Researcher: The binder covers a patch of strands, loops and flanking helices on a disulfide interchange protein from Aquificales.

The target sequence is MKRFKYLPIFLILFSLLLNSCNKKETSAKSDKFKVDPLPVIEDAMKNKKYLMVIFESEDCRYCSKLNKEVLSNFKVKEKLIKDNFEVAIVNVYGKRPVIDPESKNDMNEQIFAYVYKVQGFPTIAIFDPTKNYKLLYKITGYLPKDNFINLVDYVGSGCYNKLPFDKYIENNKQC

The starting 72-residue minibinder is DINELRRKIKEAYEELVKLAGGLTEDEIKIQAELFYSIIKGMKSDEELQDQLEYLQEQAKNLSEAIKERAKQ

The two are predicted to dock like this:
Amino acid sequence: MKRFKYLPIFLILFSLLLNSCNKKETSAKSDKFKVDPLPVIEDAMKNKKYLMVIFESEDCRYCSKLNKEVLSNFKVKEKLIKDNFEVAIVNVYGKRPVIDPESKNDMNEQIFAYVYKVQGFPTIAIFDPTKNYKLLYKITGYLPKDNFINLVDYVGSGCYNKLPFDKYIENNKQC
Amino acid sequence: DINELRRKIKEAYEELVKLAGGLTEDEIKIQAELFYSIIKGMKSDEELQDQLEYLQEQAKNLSEAIKERAKQ
């Protein structure tokens, strides 16, 4: 009785496992996902930098706009360095390894996006090294270059601890 | 009108953040204040219209995903 009931189940599970093992690990990545996120996250945490995680997908026009018009801009790159930021690009459908900066747990990209309730692309998350990498901001939206720079300067200067963003801008970016 | 666009953007953003969940009410307030400050700095109807369309698209997609899960 026990032997014959398990035989059909094992054949079905074997067929499902074969289908599941047909992974497309060799699929070409788009340019936005050429850099693996884990080394970037680890570098940020080791060196106590602000960590910006940008949650993106392959077929996302606002992600492409952010990458092309903002993240590739030389002034933006200089500001990120000066303000002590690392930027990790996460594919919300990807399976590359990451670490959740808050919990310190190992996971993959899909689970990471799920844990942070990512619902729109791009989503910009900023993790605060001065608060043990607690999530500081989660922004569902696209930021034009000048707004992006102003946000990075606001966080990197520590002014977010002193006054609201609109007051920071009104005060000529001083706190 | 720019003020109407800003009002619609505010409503769309609040709906999306509410649907997404995972934040306390205080965290939602902080994110909303930051977002509105960024919107205030946008200089053109085109940028504001892009933001509105983005938020409405994300809210629609999220609402559809929730409905699909409820059917299963």

How does it sit on that surface?

Modeller: Binder helix 2 lies against a hydrophobic patch that includes target Y137, I139 and F165. Helix 3 runs past target Y62 and the loops around F121 and G141, while helix 1 touches Q119 and T140. All structures and outcomes here are computed predictions, plausible but untested by experiment. Each mutant is compared with the parent, the best design so far.

Researcher: Is E53D, in helix 3, an improvement or a regression?

Modeller: Neither; it is predicted to perform on par, so the parent stays. Both acids only graze target Y62, so shortening the side chain probably matters little.

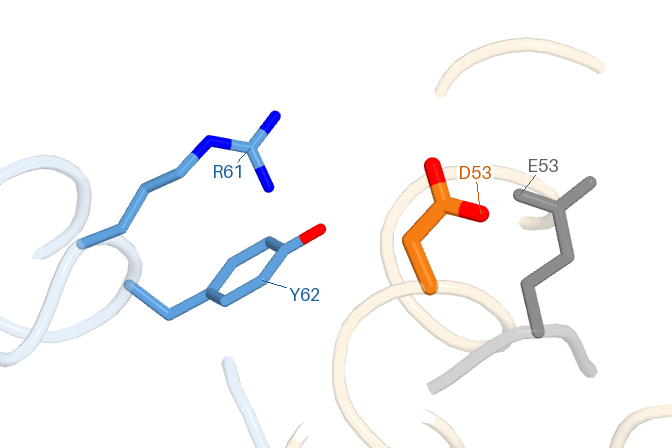
E53D near target R61 and Y62, with the old side chain gray, the new one orange and target residues blue. Throughout, dashed lines are the polar contacts of just the one model drawn; only those that persist from model to model count as bonds in the text.

Researcher: Does Q58L, further along that helix, undermine what the parent does well?

Modeller: Yes, it is predicted to, and it is dropped. Q58 rests on target G120 and hydrogen-bonds to the backbone of F121. Leucine cannot make that bond, a plausible cause, but the mutant's placement is too uncertain to describe its contacts.

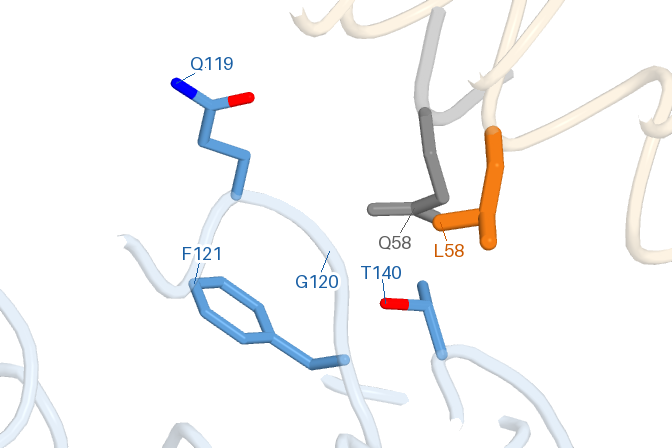
Q58L near target Q119, G120, F121 and T140.

Researcher: Would L16Y/G41S, in helices 1 and 2, bind more weakly or more strongly?

Modeller: More strongly, the prediction says, and both substitutions are kept. Y16 lies against target T140, as leucine did. G41 hardly reaches target N147, whereas serine hydrogen-bonds to it and touches I169. Either the larger ring or the added hydroxyl could help; their effects cannot be separated.

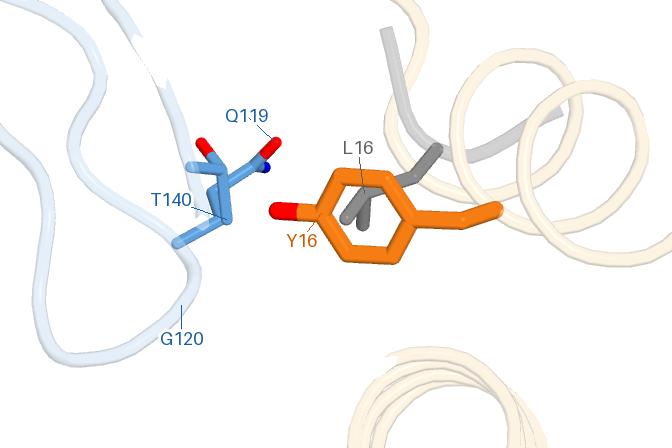
L16Y near target Q119, G120 and T140.

Researcher: Where does L34M, in helix 2, land relative to the parent?

Modeller: Above it in the predictions, so it carries forward. Methionine meets the same target residues as leucine: Y137, I139 and F165. Its flexible chain may fit this hydrophobic patch more comfortably. Contacts shift elsewhere too, with binder E27 gaining a salt bridge to target K117 and S37 a hydrogen bond to target D166.

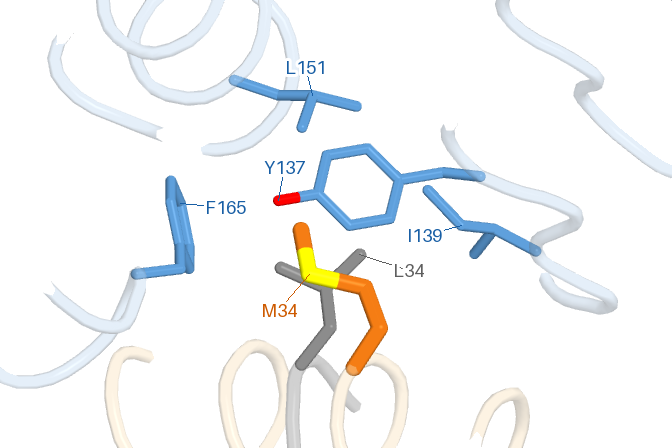
L34M near target Y137, I139, L151 and F165.

Researcher: Does D50W/E53L, in helix 3, bind more tightly or more loosely?

Modeller: It is expected to bind about as well, and the parent stands. D50's salt bridge with target K65 gives way to tryptophan lying against Y62 and K65, while L53 only brushes target R61 and Y62. The added nonpolar contact may offset the lost charge pair.

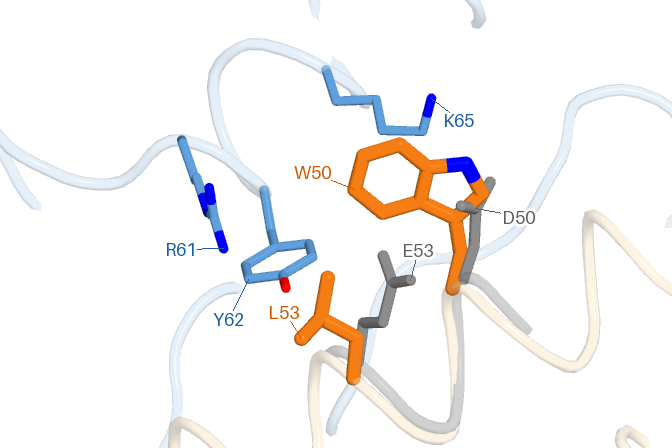
D50W/E53L near target R61, Y62 and K65.

Researcher: Does Y54S, in the middle of helix 3, compromise binding?

Modeller: Yes, as modelled, so it is set aside. Y54 contacts target Y62, F121, P122, T140 and G141, and hydrogen-bonds to the backbone of F121 and P122. Serine keeps Y62 and bonds to the backbone of target Y142, which apparently does not replace the ring's reach in this parent.

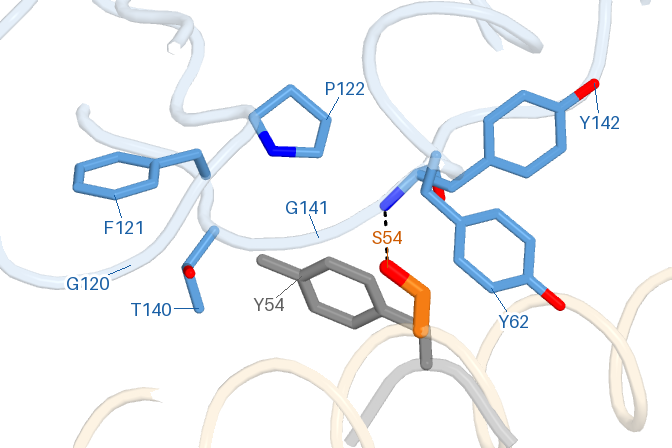
Y54S near target Y62, F121, P122, G141 and Y142.

Researcher: Is Y54V a step forward or back?

Modeller: A predicted step back, and tyrosine stays. Valine retains contact with target Y62 and G141 but loses F121, P122 and T140. It is short and cannot hydrogen-bond through its side chain, so hydrophobicity alone seems insufficient.

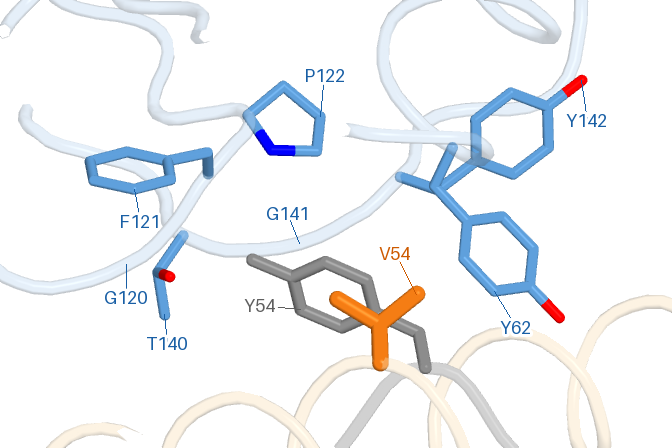
Y54V near target Y62, F121, P122, T140 and G141.

Researcher: Does Y54H undercut the parent?

Modeller: No, it keeps pace in the model, without displacing it. Like valine, histidine sits against target Y62 and G141, but it also preserves the hydrogen bond to the F121 backbone. A flat, polar ring may supply enough of what tyrosine offers.

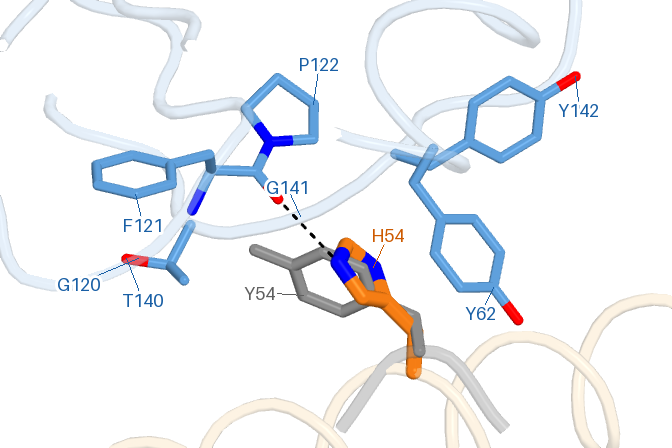
Y54H near target Y62, F121, P122 and G141.

Researcher: Would E57R, a turn further along, bind more weakly or more strongly?

Modeller: Far more weakly, by prediction, and it is discarded. E57 forms a salt bridge with target R61. Arginine puts a positive charge beside that positive residue, probably turning attraction into repulsion. Binder S37 also loses its hydrogen bond to target D166.

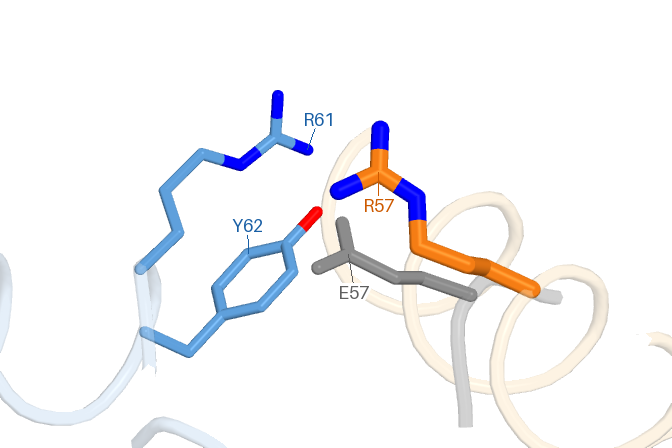
E57R near target R61 and Y62.

Researcher: Where does L23Q, in the loop after helix 1, land?

Modeller: Above the parent, as computed, and it is adopted. Leucine leans on target K117 and Q119, while glutamine hydrogen-bonds to target K138. A polar side chain may suit these lysine-rich surroundings better. Binder Y16 also gains contact with target G120, though Y54 loses its bond to the F121 backbone.

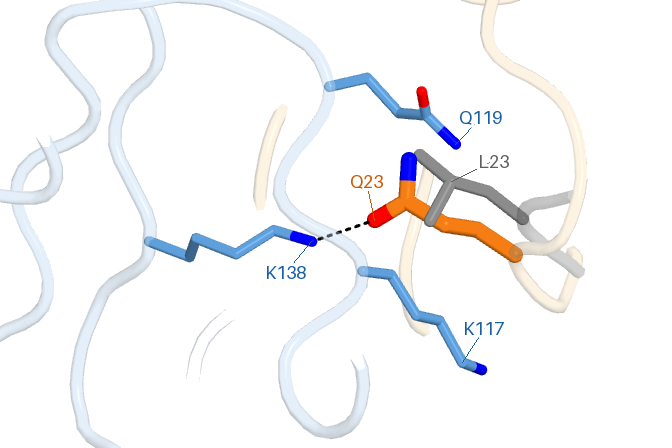
L23Q near target K117, Q119 and K138.

Researcher: Does Q31E, in helix 2, tighten or loosen binding?

Modeller: It is predicted to tighten it, and becomes the parent. Glutamine already rests against target K138; glutamate keeps that contact and adds a salt bridge. Binder Q23 gives up its hydrogen bond to the same lysine, so the charge pair seems the more valuable arrangement.

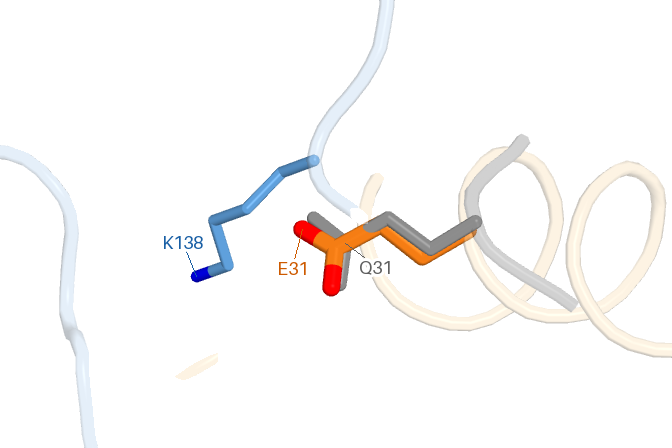
Q31E beside target K138.

Researcher: Does E47D, early in helix 3, compromise binding?

Modeller: No, it is predicted to match the parent, which is retained. Both acids touch target P144. The charge is unchanged, and the extra length of glutamate appears unnecessary.

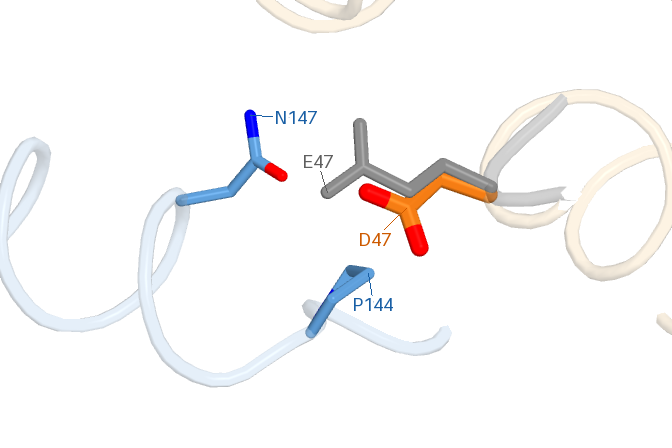
E47D near target P144 and N147.

Researcher: Is Q51F/E53D, both in helix 3, an improvement or a regression?

Modeller: A predicted regression, so neither is kept. Q51 hydrogen-bonds to the backbone of target Y142; phenylalanine lies against G141 and Y142 but cannot make that bond. D53 still only skims target Y62. Since E53D alone is neutral in the starting design, Q51F is the likelier cause.

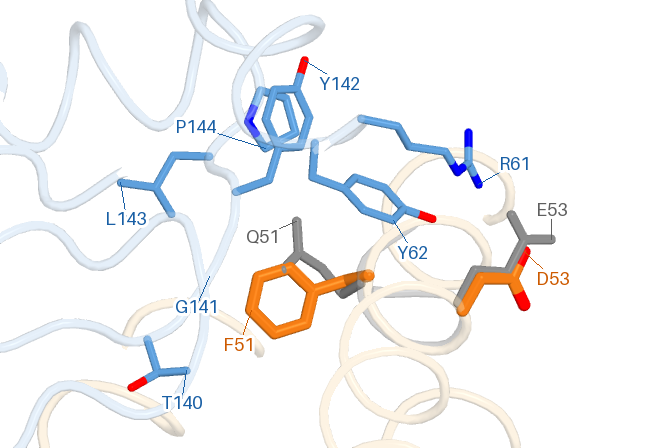
Q51F/E53D near target R61, Y62, G141 and Y142.

Researcher: Does Q23E/E53D undermine what the parent does well?

Modeller: No, it holds level in the predictions, and the parent stays. Q23 now scarcely touches target K117 and K138, whereas glutamate forms a salt bridge with K138. Binder E31 already pairs with that lysine, so a second acid may add little. Position 53 remains at the fringe of target Y62.

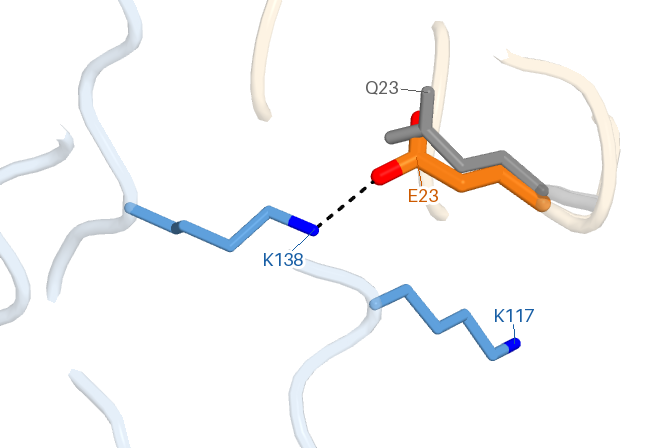
Q23E near target K117 and K138.

Researcher: Would M42Q, in the loop after helix 2, weaken or strengthen binding?

Modeller: It is expected to weaken it greatly, and is dropped. Methionine rests on target N147, while glutamine touches P144 and hydrogen-bonds to D146 and N147. Despite those gains, binder M34 loses target I139, and S37 loses its bonds to the backbone of target F165 and D166. Methionine may help seat helix 2, a role the new polar contacts would not replace.

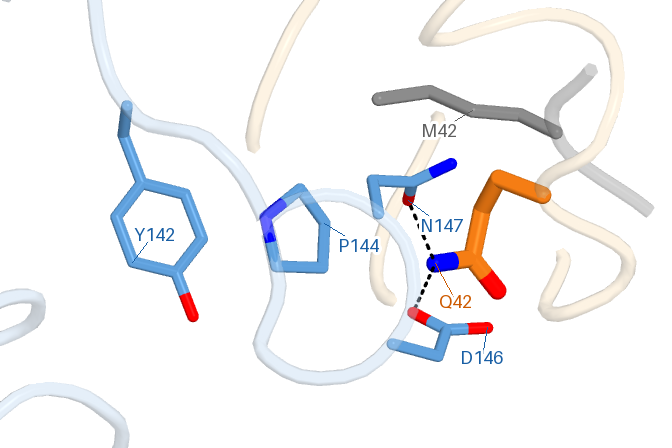
M42Q near target Y142, P144, D146 and N147.

Researcher: Where does Y54S land against the present parent?

Modeller: On par this time, as predicted, and tyrosine stays. Serine again keeps target Y62 and bonds to the Y142 backbone, giving up F121, P122, T140 and G141. Binder K40 gains a salt bridge with target D166, but the contacts do not clearly explain the different outcome. The parent now carries L23Q/Q31E, so the ring's value may depend on the rest of the interface.

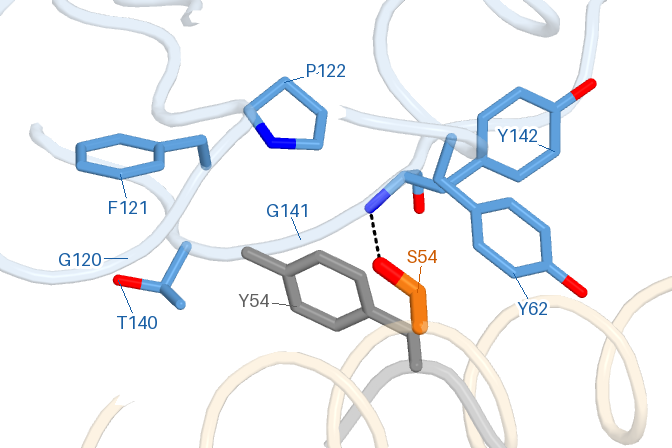
Y54S near target Y62, F121, P122, G141 and Y142.

Researcher: Does F35L/Y54F, in helices 2 and 3, bind more tightly or more loosely?

Modeller: Neither; predicted binding is about equal, and the parent is unchanged. Position 35 hardly meets target T140 with either side chain. F54 covers target Y62, F121, P122, T140 and G141 without tyrosine's hydrogen bonds, suggesting that the hydroxyl is dispensable in this setting.

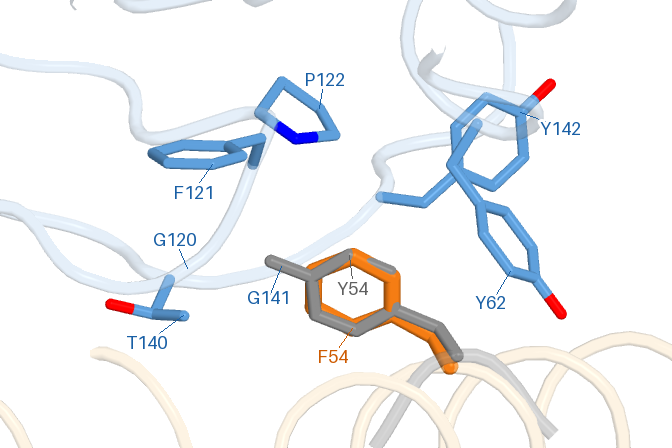
Y54F near target Y62, F121, P122, T140 and G141.

Researcher: Does Q23E alone compromise binding?

Modeller: No, it matches the parent in the model and is not adopted. Glutamine's glancing contacts again give way to a salt bridge with target K138. The neutral result without E53D supports the inference that one acid is enough for this lysine.

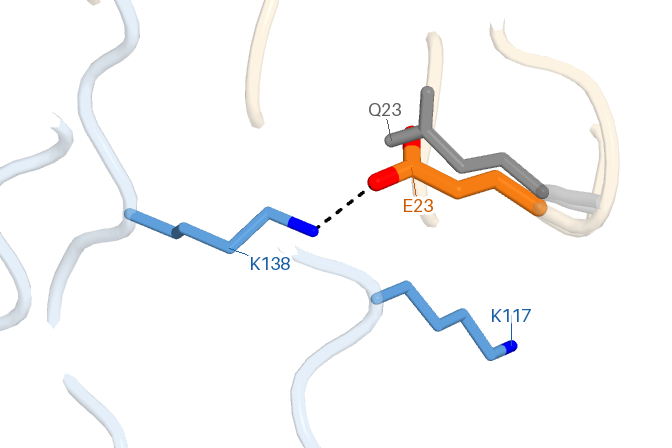
Q23E near target K117 and K138.

Researcher: Which design comes out best overall?

Modeller: The one carrying L16Y/L23Q/Q31E/L34M/G41S. It is predicted to bind far better than the start, with a confidently modelled interface.

Its sequence is DINELRRKIKEAYEEYVKLAGGQTEDEIKIEAEMFYSIIKSMKSDEELQDQLEYLQEQAKNLSEAIKERAKQ

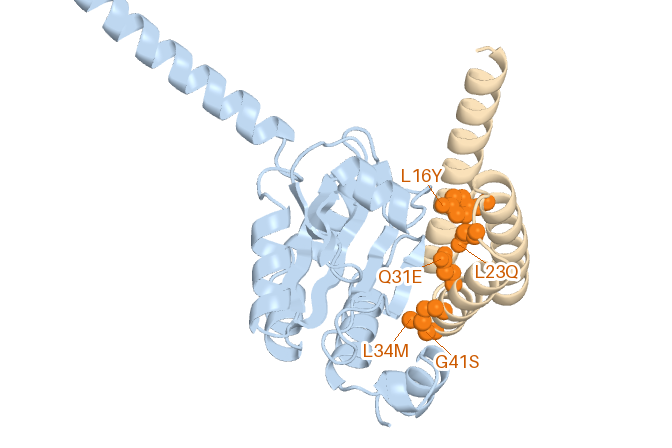
The final complex, with the target pale blue, the binder pale orange and side chains that differ from the start as orange spheres.

Researcher: What does this target want from a binder?

Modeller: The predictions favor a hydrophobic centre with matched charges around it. Binder M34 and I38 cover the patch around target I139 and F165, with methionine preferred to leucine at 34. Small, polar S37 and S41 sit beside target D166 and I169, and Y16 lies on target Q119, G120 and T140, although Y16 and S41 are only assessed together. Methionine is strongly favored over glutamine at 42.

Acids at binder 31 and 57 suit target K138 and R61, and E27 pairs with target K117. Binder 23 does better polar than as leucine. Glutamines at 51 and 58 appear useful for bonding to the target backbone at Y142 and F121. At 54 a ring is the safer choice: tyrosine, histidine or, alongside F35L, phenylalanine. Valine falls short there, and serine keeps pace only in the later parent. Positions 35, 47, 50 and 53 look more tolerant.

The predictions argue against a positive charge facing target R61 and against hydrophobic replacements for the backbone-binding glutamines. They also show no gain from a second acid at target K138, and suggest that new hydrogen bonds are a poor trade if helix 2 loses its hold.